# A minibinder at the surface of an SMI1/KNR4 family protein

The surface covered by this binder combines acidic side chains, a hydrophobic patch and a loop whose backbone is open to hydrogen bonding. It belongs to an SMI1/KNR4 family protein from Pseudonocardiaceae. The binder, a 71-residue miniprotein, meets it with two helices and the loop that connects them.

Target sequence: MQGCCGPLRHPVPHVRSEESVKEWPTGLQDELLRVGWSPERRVDTSEWRSIFEPHGLEMFPAAEDFLSRFGGLSFEKRPNGVDSYCFQFELDPRLCAGEEDLFLDWGKTMGKAWFPLGEYDNSRFFLAIDEDAVIYTAVNWIARFGRGVEGLAAIVFGVLPEPLEIDAVED

Starting binder sequence: SNLRKRMMKALDKKGKPGYVRIVGTIARGVENVKTEEEALKVFDEVLEDFDVEDEELREILRETLLEVLRQ

Predicted structure:
Amino acid sequence: MQGCCGPLRHPVPHVRSEESVKEWPTGLQDELLRVGWSPERRVDTSEWRSIFEPHGLEMFPAAEDFLSRFGGLSFEKRPNGVDSYCFQFELDPRLCAGEEDLFLDWGKTMGKAWFPLGEYDNSRFFLAIDEDAVIYTAVNWIARFGRGVEGLAAIVFGVLPEPLEIDAVED
Amino acid sequence: SNLRKRMMKALDKKGKPGYVRIVGTIARGVENVKTEEEALKVFDEVLEDFDVEDEELREILRETLLEVLRQ
């Protein structure tokens, strides 16, 4: 029998051990696989870091970890989400270039550093992650999706984000 | 003045929040434009590039642009 020897079909996961023993939201892995994700996926984040760090947006560990696994993924609009249809979104920080002052202001408002993730709902809203891995969408207001893969699943499955009672822009 | 912020608030007030890429593209496109006529030309080009078919969206953004330019 090929129990502990022979070719391995499943390489050791690249995710941290806490996440590798923890069950992800039901169905999330399948949806990620459909758009080109794999458990071994690691993408280079250095270009995104070089775009934003000169403007004061540091790519802190939570942002680096999230973007190295999920950066570059794009989801089309899909039907039959939990609260609504599943919105189109794109995890590409380059889409936020030129808007750094907004992300700095949002981070100041929330009391935590923020980093850009991309755009949500056909470029209607920005996506961001804070230093505790909480994912948000933002414009003149802020709404919260959730932490890490739970937040990502909320977006993927059409869970509407929780609005915060904070006006995110002035004037 | 801050055209992006003004457009985002105007859209939200009219029940059409967001459109950050369109708003940002307009704001960057008119940043160094010298005349209202040139700014409106850039505005029309951006909305055409984004295939904007919502006339209310166009009117809100156009009105806000003109208000900022005329200050």

All structures and binding effects described here come from computation rather than measurement. Each variant is built from, and compared with, the best design so far, called the template.

## The hydrophobic patch and its charged border

The first variant combines M8H, K9L, P17I and R21W. In the starting binder, M8 rests on target L102 and V139, K9 on V169 and D171, and P17 on W141, while R21 forms salt bridges with target E90 and E119. Relative to the template, these replacements greatly weaken the predicted association. No reliable bound arrangement emerges. Losing the salt bridges is a plausible cause, but the blame cannot be assigned to one replacement.

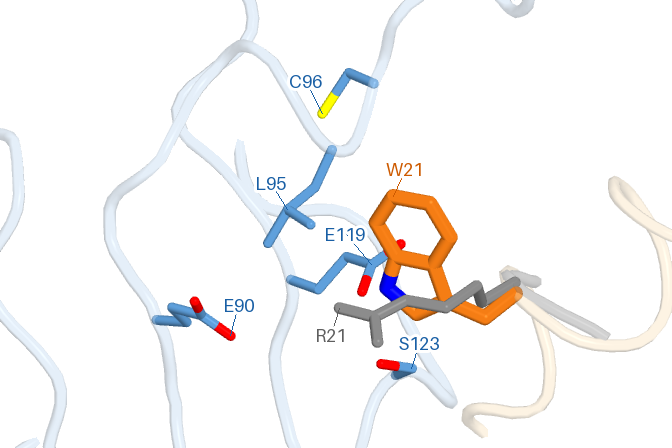
R21W overlaid on the template's pose near target E90, E119 and S123, with the old side chain gray, the new one orange and target residues blue. Each close-up shows one of several predicted models, with close polar atoms joined by dashes; the discussion ignores those that don't recur across predictions.

V20P alters the start of binder helix 2, where valine lies against target R124, F125 and F126 and makes backbone hydrogen bonds with S123 and R124. The variant wins on predicted affinity by a wide margin and becomes the template. Proline gives up those hydrogen bonds and settles against target F125, F126 and V139. Its ring probably suits this hydrophobic patch while steadying the first turn of the helix, where proline is often well tolerated.

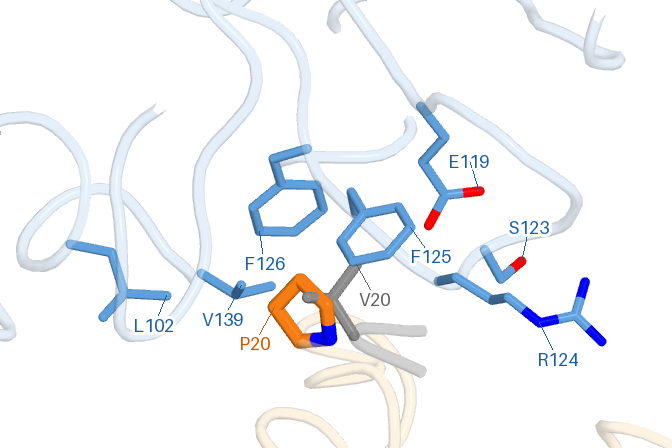
V20P beside target R124, F125, F126 and V139.

S1D, R4K, M8F and R21E come together. Binder S1 has no lasting partner, R4 pairs with target E99 and D101, M8 touches V139, and R21 pairs with E119. The computed binding call is a large loss, and the binder can no longer be placed with confidence. Glutamate at position 21 would face a like charge in target E119, although the other replacements may contribute.

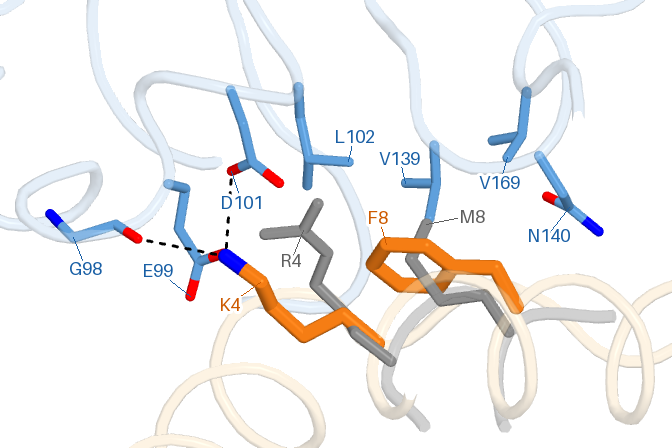
R4K and M8F near target E99, D101, L102 and V139.

Another variant carries R4I, M8Q, P17R and P20W. In the template, R4 bridges target E99 and D101, M8 meets V139, P17 leans on R124 and F125, and P20 occupies the hydrophobic patch. For predicted binding, the combination is very harmful, leaving no dependable model of the complex. Lost charge pairing and crowding by tryptophan are both possible explanations.

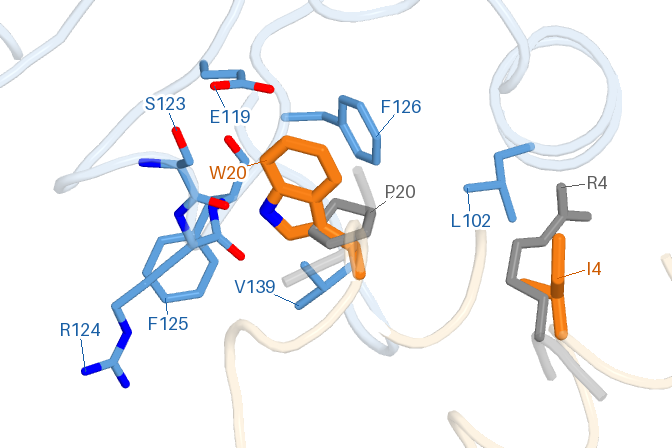
P20W and R4I, with target L102, F125, F126 and V139.

## The connecting loop and the flank of helix 1

K16E reverses the charge of a binder loop residue that has no persistent contact with the target. The replacement strengthens the modelled association and is carried forward. The glutamate finds no steady partner either, and binder K5 loses its contact with target E170, so direct contacts do not explain the gain.

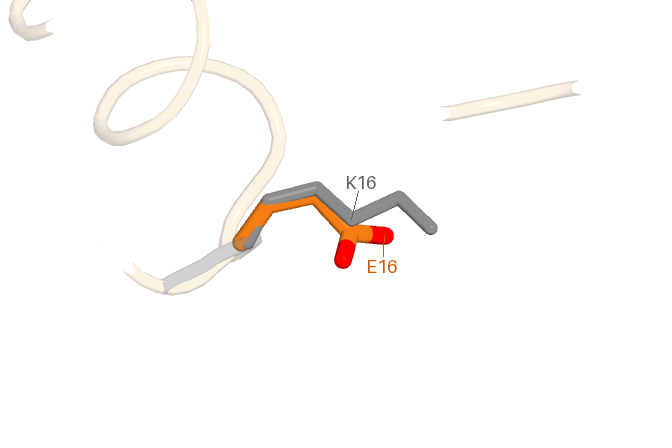
K16E, with no target residue near enough to be drawn.

G18W places a large side chain on a loop glycine whose backbone hydrogen-bonds to that of target R124. Against the template, the variant loses heavily on predicted affinity, and its bound position is uncertain. The close approach of the two backbones may depend on glycine's small size or its conformational freedom.

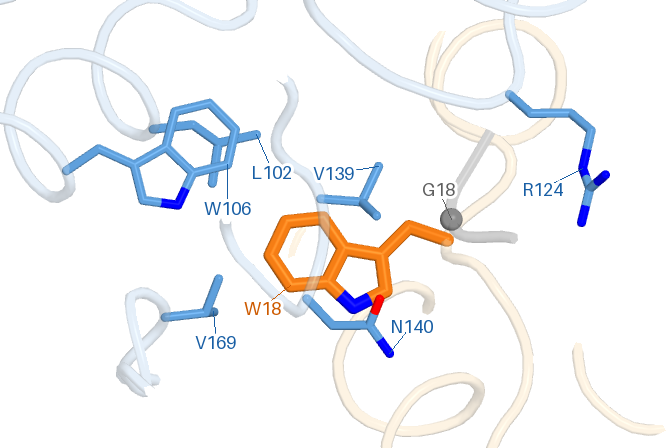
G18W near target L102, R124, V139 and N140.

R6E reverses a charge in binder helix 1, at a position with no regular target partner. The predicted binding call is essentially no change, and the template keeps R6. Binder M8 gains a contact with target L102 and binder R28 loses a hydrogen bond to G98. Position 6 itself stays unengaged, which probably explains its tolerance.

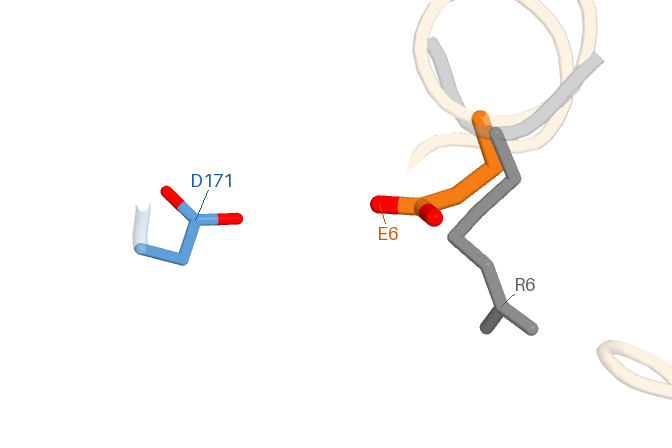
R6E with target D171.

## Polar contacts of the helices and the loop between them

R21K keeps the positive charge of an arginine that lies along target L95, E119 and F126, forms a salt bridge with E119 and hydrogen-bonds to S123. For computed binding, the replacement is very harmful. Lysine still touches F126, but it bonds to the backbone of target A97 and leaves E119 and S123. Charge alone seems insufficient: arginine's broad, flat guanidinium group can serve several partners in a way that lysine's amine does not.

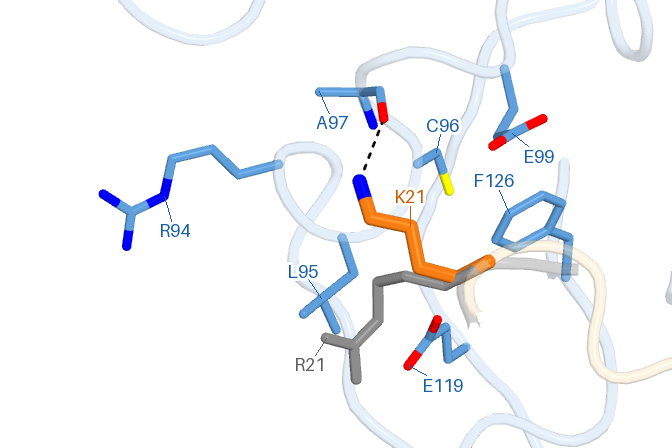
R21K among target L95, A97, E119 and F126.

D12V replaces a helix 1 aspartate that sits against target N140. Relative to the template, it sharply weakens the predicted association, and no trustworthy pose remains. Valine may be a poor neighbour for the polar amide of N140, and its branched side chain is also ill suited to a helix.

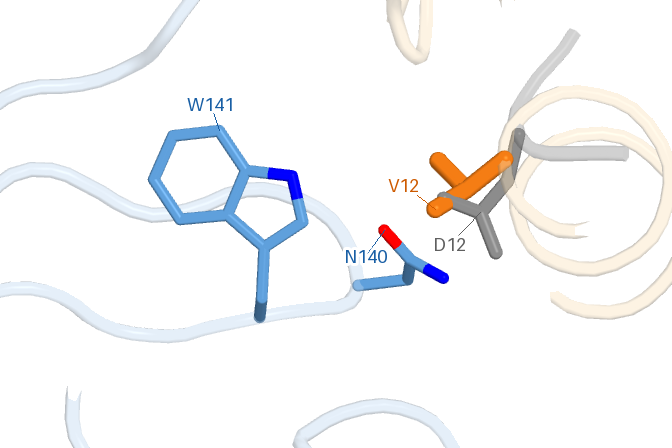
D12V beside target N140 and W141.

P17V changes the loop proline that rests on target R124 and F125. The variant loses badly on expected affinity, with no well-defined complex to inspect. One possibility is that a side chain branching so close to the backbone disturbs the shape the loop takes against the target.

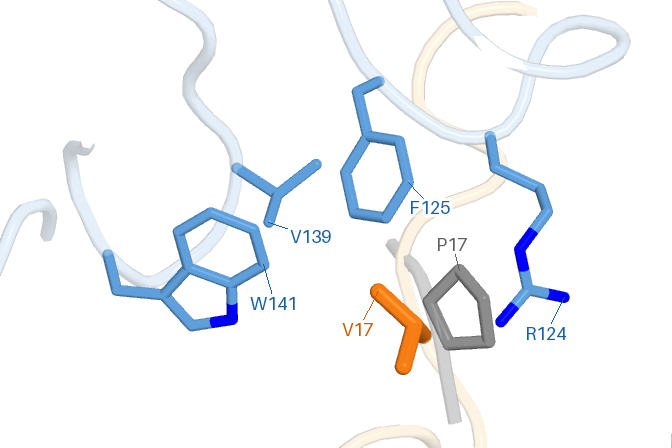
P17V near target R124, F125, V139 and W141.

P17A, Y19P, R21Q and R28L span the loop and helix 2. Binder P17 and Y19 both touch target R124, with Y19 also bonding to its backbone, while R21 and R28 pair with target E119 and E99, respectively. The computed binding call is a large loss, without a reliable pose. Proline lacks a backbone NH, and neither glutamine nor leucine can form a salt bridge, so several interactions may fail together.

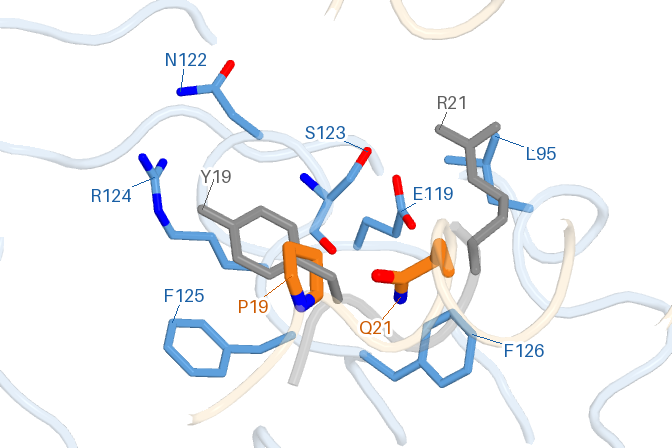
R21Q and Y19P overlaid on the template's pose near target E119, S123, R124 and F126.

Y19T alone exchanges the tyrosine that lies against target R124 and hydrogen-bonds to it. For predicted binding, this is very harmful, and the binder's placement becomes uncertain. Threonine retains a hydroxyl but probably lacks the reach and the flat face that tyrosine offers an arginine.

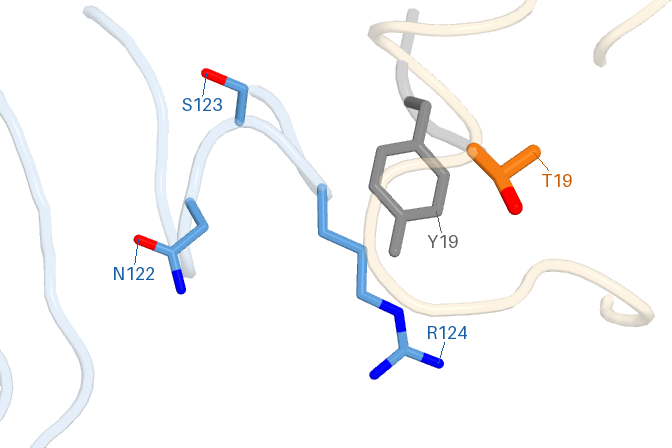
Y19T beside target N122, S123 and R124.

R28Y replaces a helix 2 arginine that pairs with target E99 and hydrogen-bonds to the backbone of G98. It greatly weakens the modelled association, and no convincing complex results. A neutral aromatic ring presumably cannot stand in for a positive charge at this acidic edge.

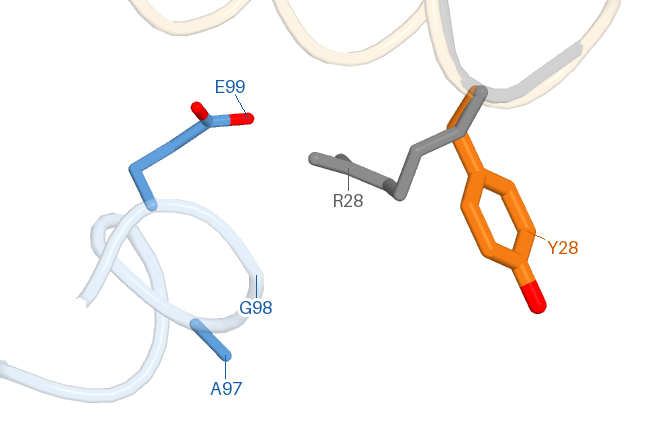
R28Y overlaid on the template's pose near target A97, G98 and E99.

## Along helix 2 and the approach to target R124

R6E, P17G, V23S and E31K are introduced together. Of the original residues, only P17 holds steady contacts, with target R124 and F125. The variant wins on predicted affinity, and all four replacements enter the template. G17 only grazes the target, but binder E16 now forms a salt bridge with target R124, D12 hydrogen-bonds to W141, and M8 reaches L102. A more flexible loop may allow this fit. Still, no replacement can be credited individually, and R6E alone makes no evident difference.

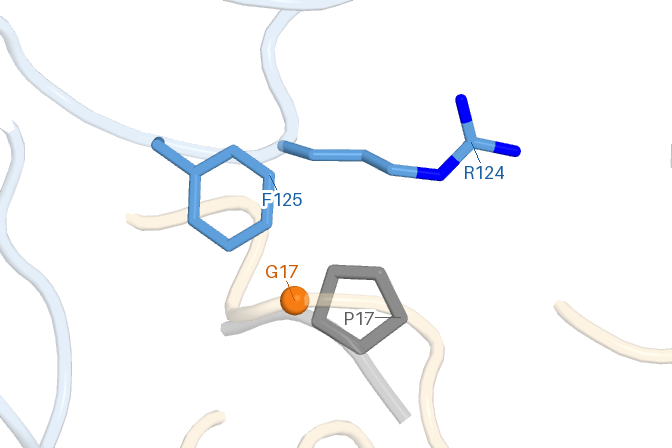
P17G beside target R124 and F125.

G24L adds bulk to helix 2 where glycine just brushes target E99. The predicted binding call is a large loss. Leucine does make contact with target G98 and E99, but binder Y19 loses a hydrogen bond to R124, P20 leaves V139, and R21 no longer lies snugly against E119. The larger side chain appears to act as a wedge, gaining local contact at the expense of the surrounding fit.

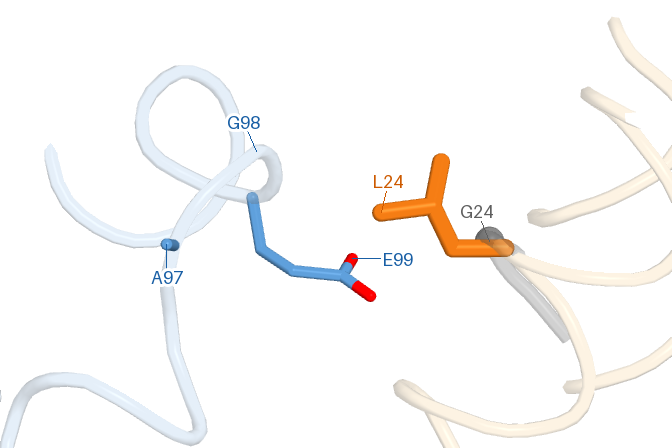
G24L beside target A97, G98 and E99.

R4N, M8K, D12L and R21N alter both contacting helices. Binder R4 pairs with target E99 and D101, M8 covers L102 and V139, D12 meets N140 and W141, and R21 pairs with E119. For computed binding, the set is very harmful and yields no secure pose. Removing salt bridges and putting a charge on a hydrophobic surface are likely costs, though their shares cannot be separated.

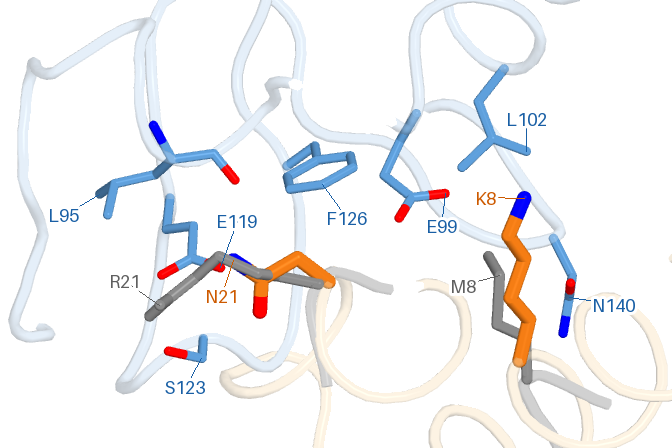
R21N and M8K overlaid on the template's pose near target L102, E119, F126 and N140.

R21M puts a long, uncharged chain in place of the arginine that engages target L95, E119, S123 and F126. Relative to the template, it strongly weakens the predicted association. Methionine touches target C96, A97, E99 and F126 but supplies neither the salt bridge nor the hydrogen bond. As with lysine, the loss points to the importance of the polar links to E119 and S123.

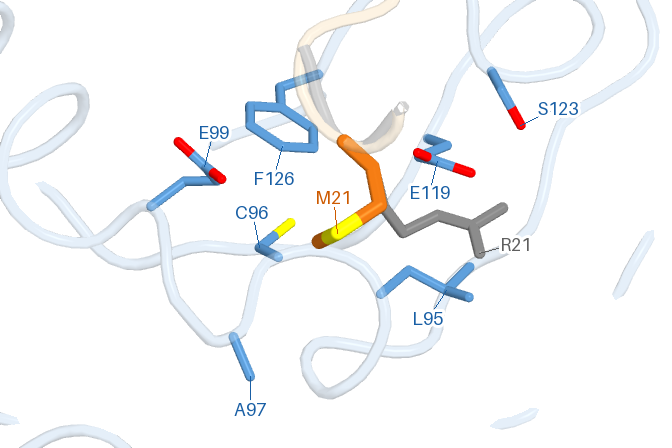
R21M among target C96, A97, E99, E119 and F126.

Y19F removes the hydroxyl from a tyrosine that rests on target S123 and R124 and hydrogen-bonds to R124. The variant roughly ties on predicted affinity, so the template keeps tyrosine. Phenylalanine loses one hydrogen bond to R124 but preserves the packing and the bond between the backbones. Read alongside Y19T, this suggests that the ring matters more than the hydroxyl.

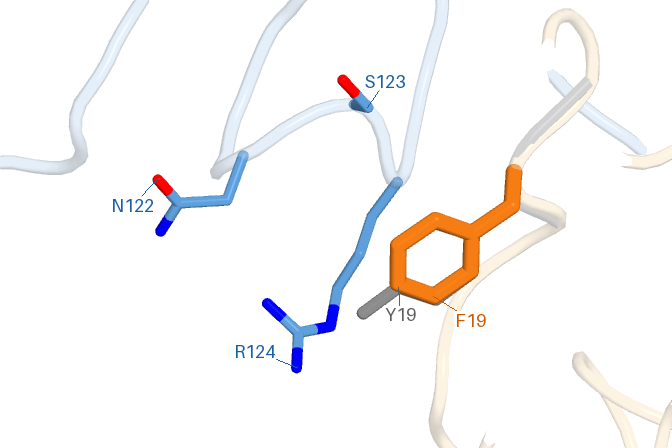
Y19F beside target N122, S123 and R124.

## The interface as a whole

The best design carries R6E, K16E, P17G, V20P, V23S and E31K. It is predicted to bind far better than the starting design, and its interface is modelled with confidence.

Final binder sequence: SNLRKEMMKALDKKGEGGYPRISGTIARGVKNVKTEEEALKVFDEVLEDFDVEDEELREILRETLLEVLRQ

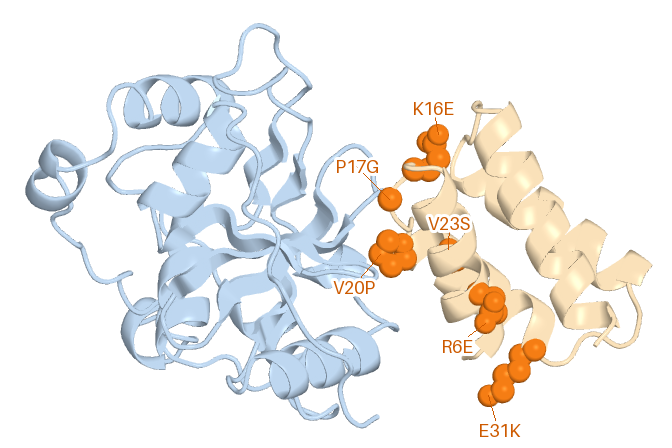
The final complex, with the target pale blue, the binder pale orange and side chains that differ from the start as orange spheres.

The predictions favor a compact hydrophobic centre bordered by arginines. Proline at binder position 20, the clearest single gain, sits on target F126 and V139. Arginine is preferred at position 21, for target E119 and S123, and at position 28, for G98 and E99. On helix 1, aspartate at position 12 suits target N140 and W141 better than valine does. Binder R4 pairs with target E99 and D101, and M8 covers L102 and V139, although neither position is tested alone.

Along target R124, the predictions favor a binder loop with glycine at position 18 and an aromatic ring at 19. Glutamate is preferred to lysine at 16, and glycine at 17 is supported only as part of a combination. The changes to avoid are added bulk at glycines 18 and 24, valine at 12 or 17, loss of the ring at 19, and replacement of the arginines at 21 and 28. At position 21, even lysine is predicted to be a poor substitute.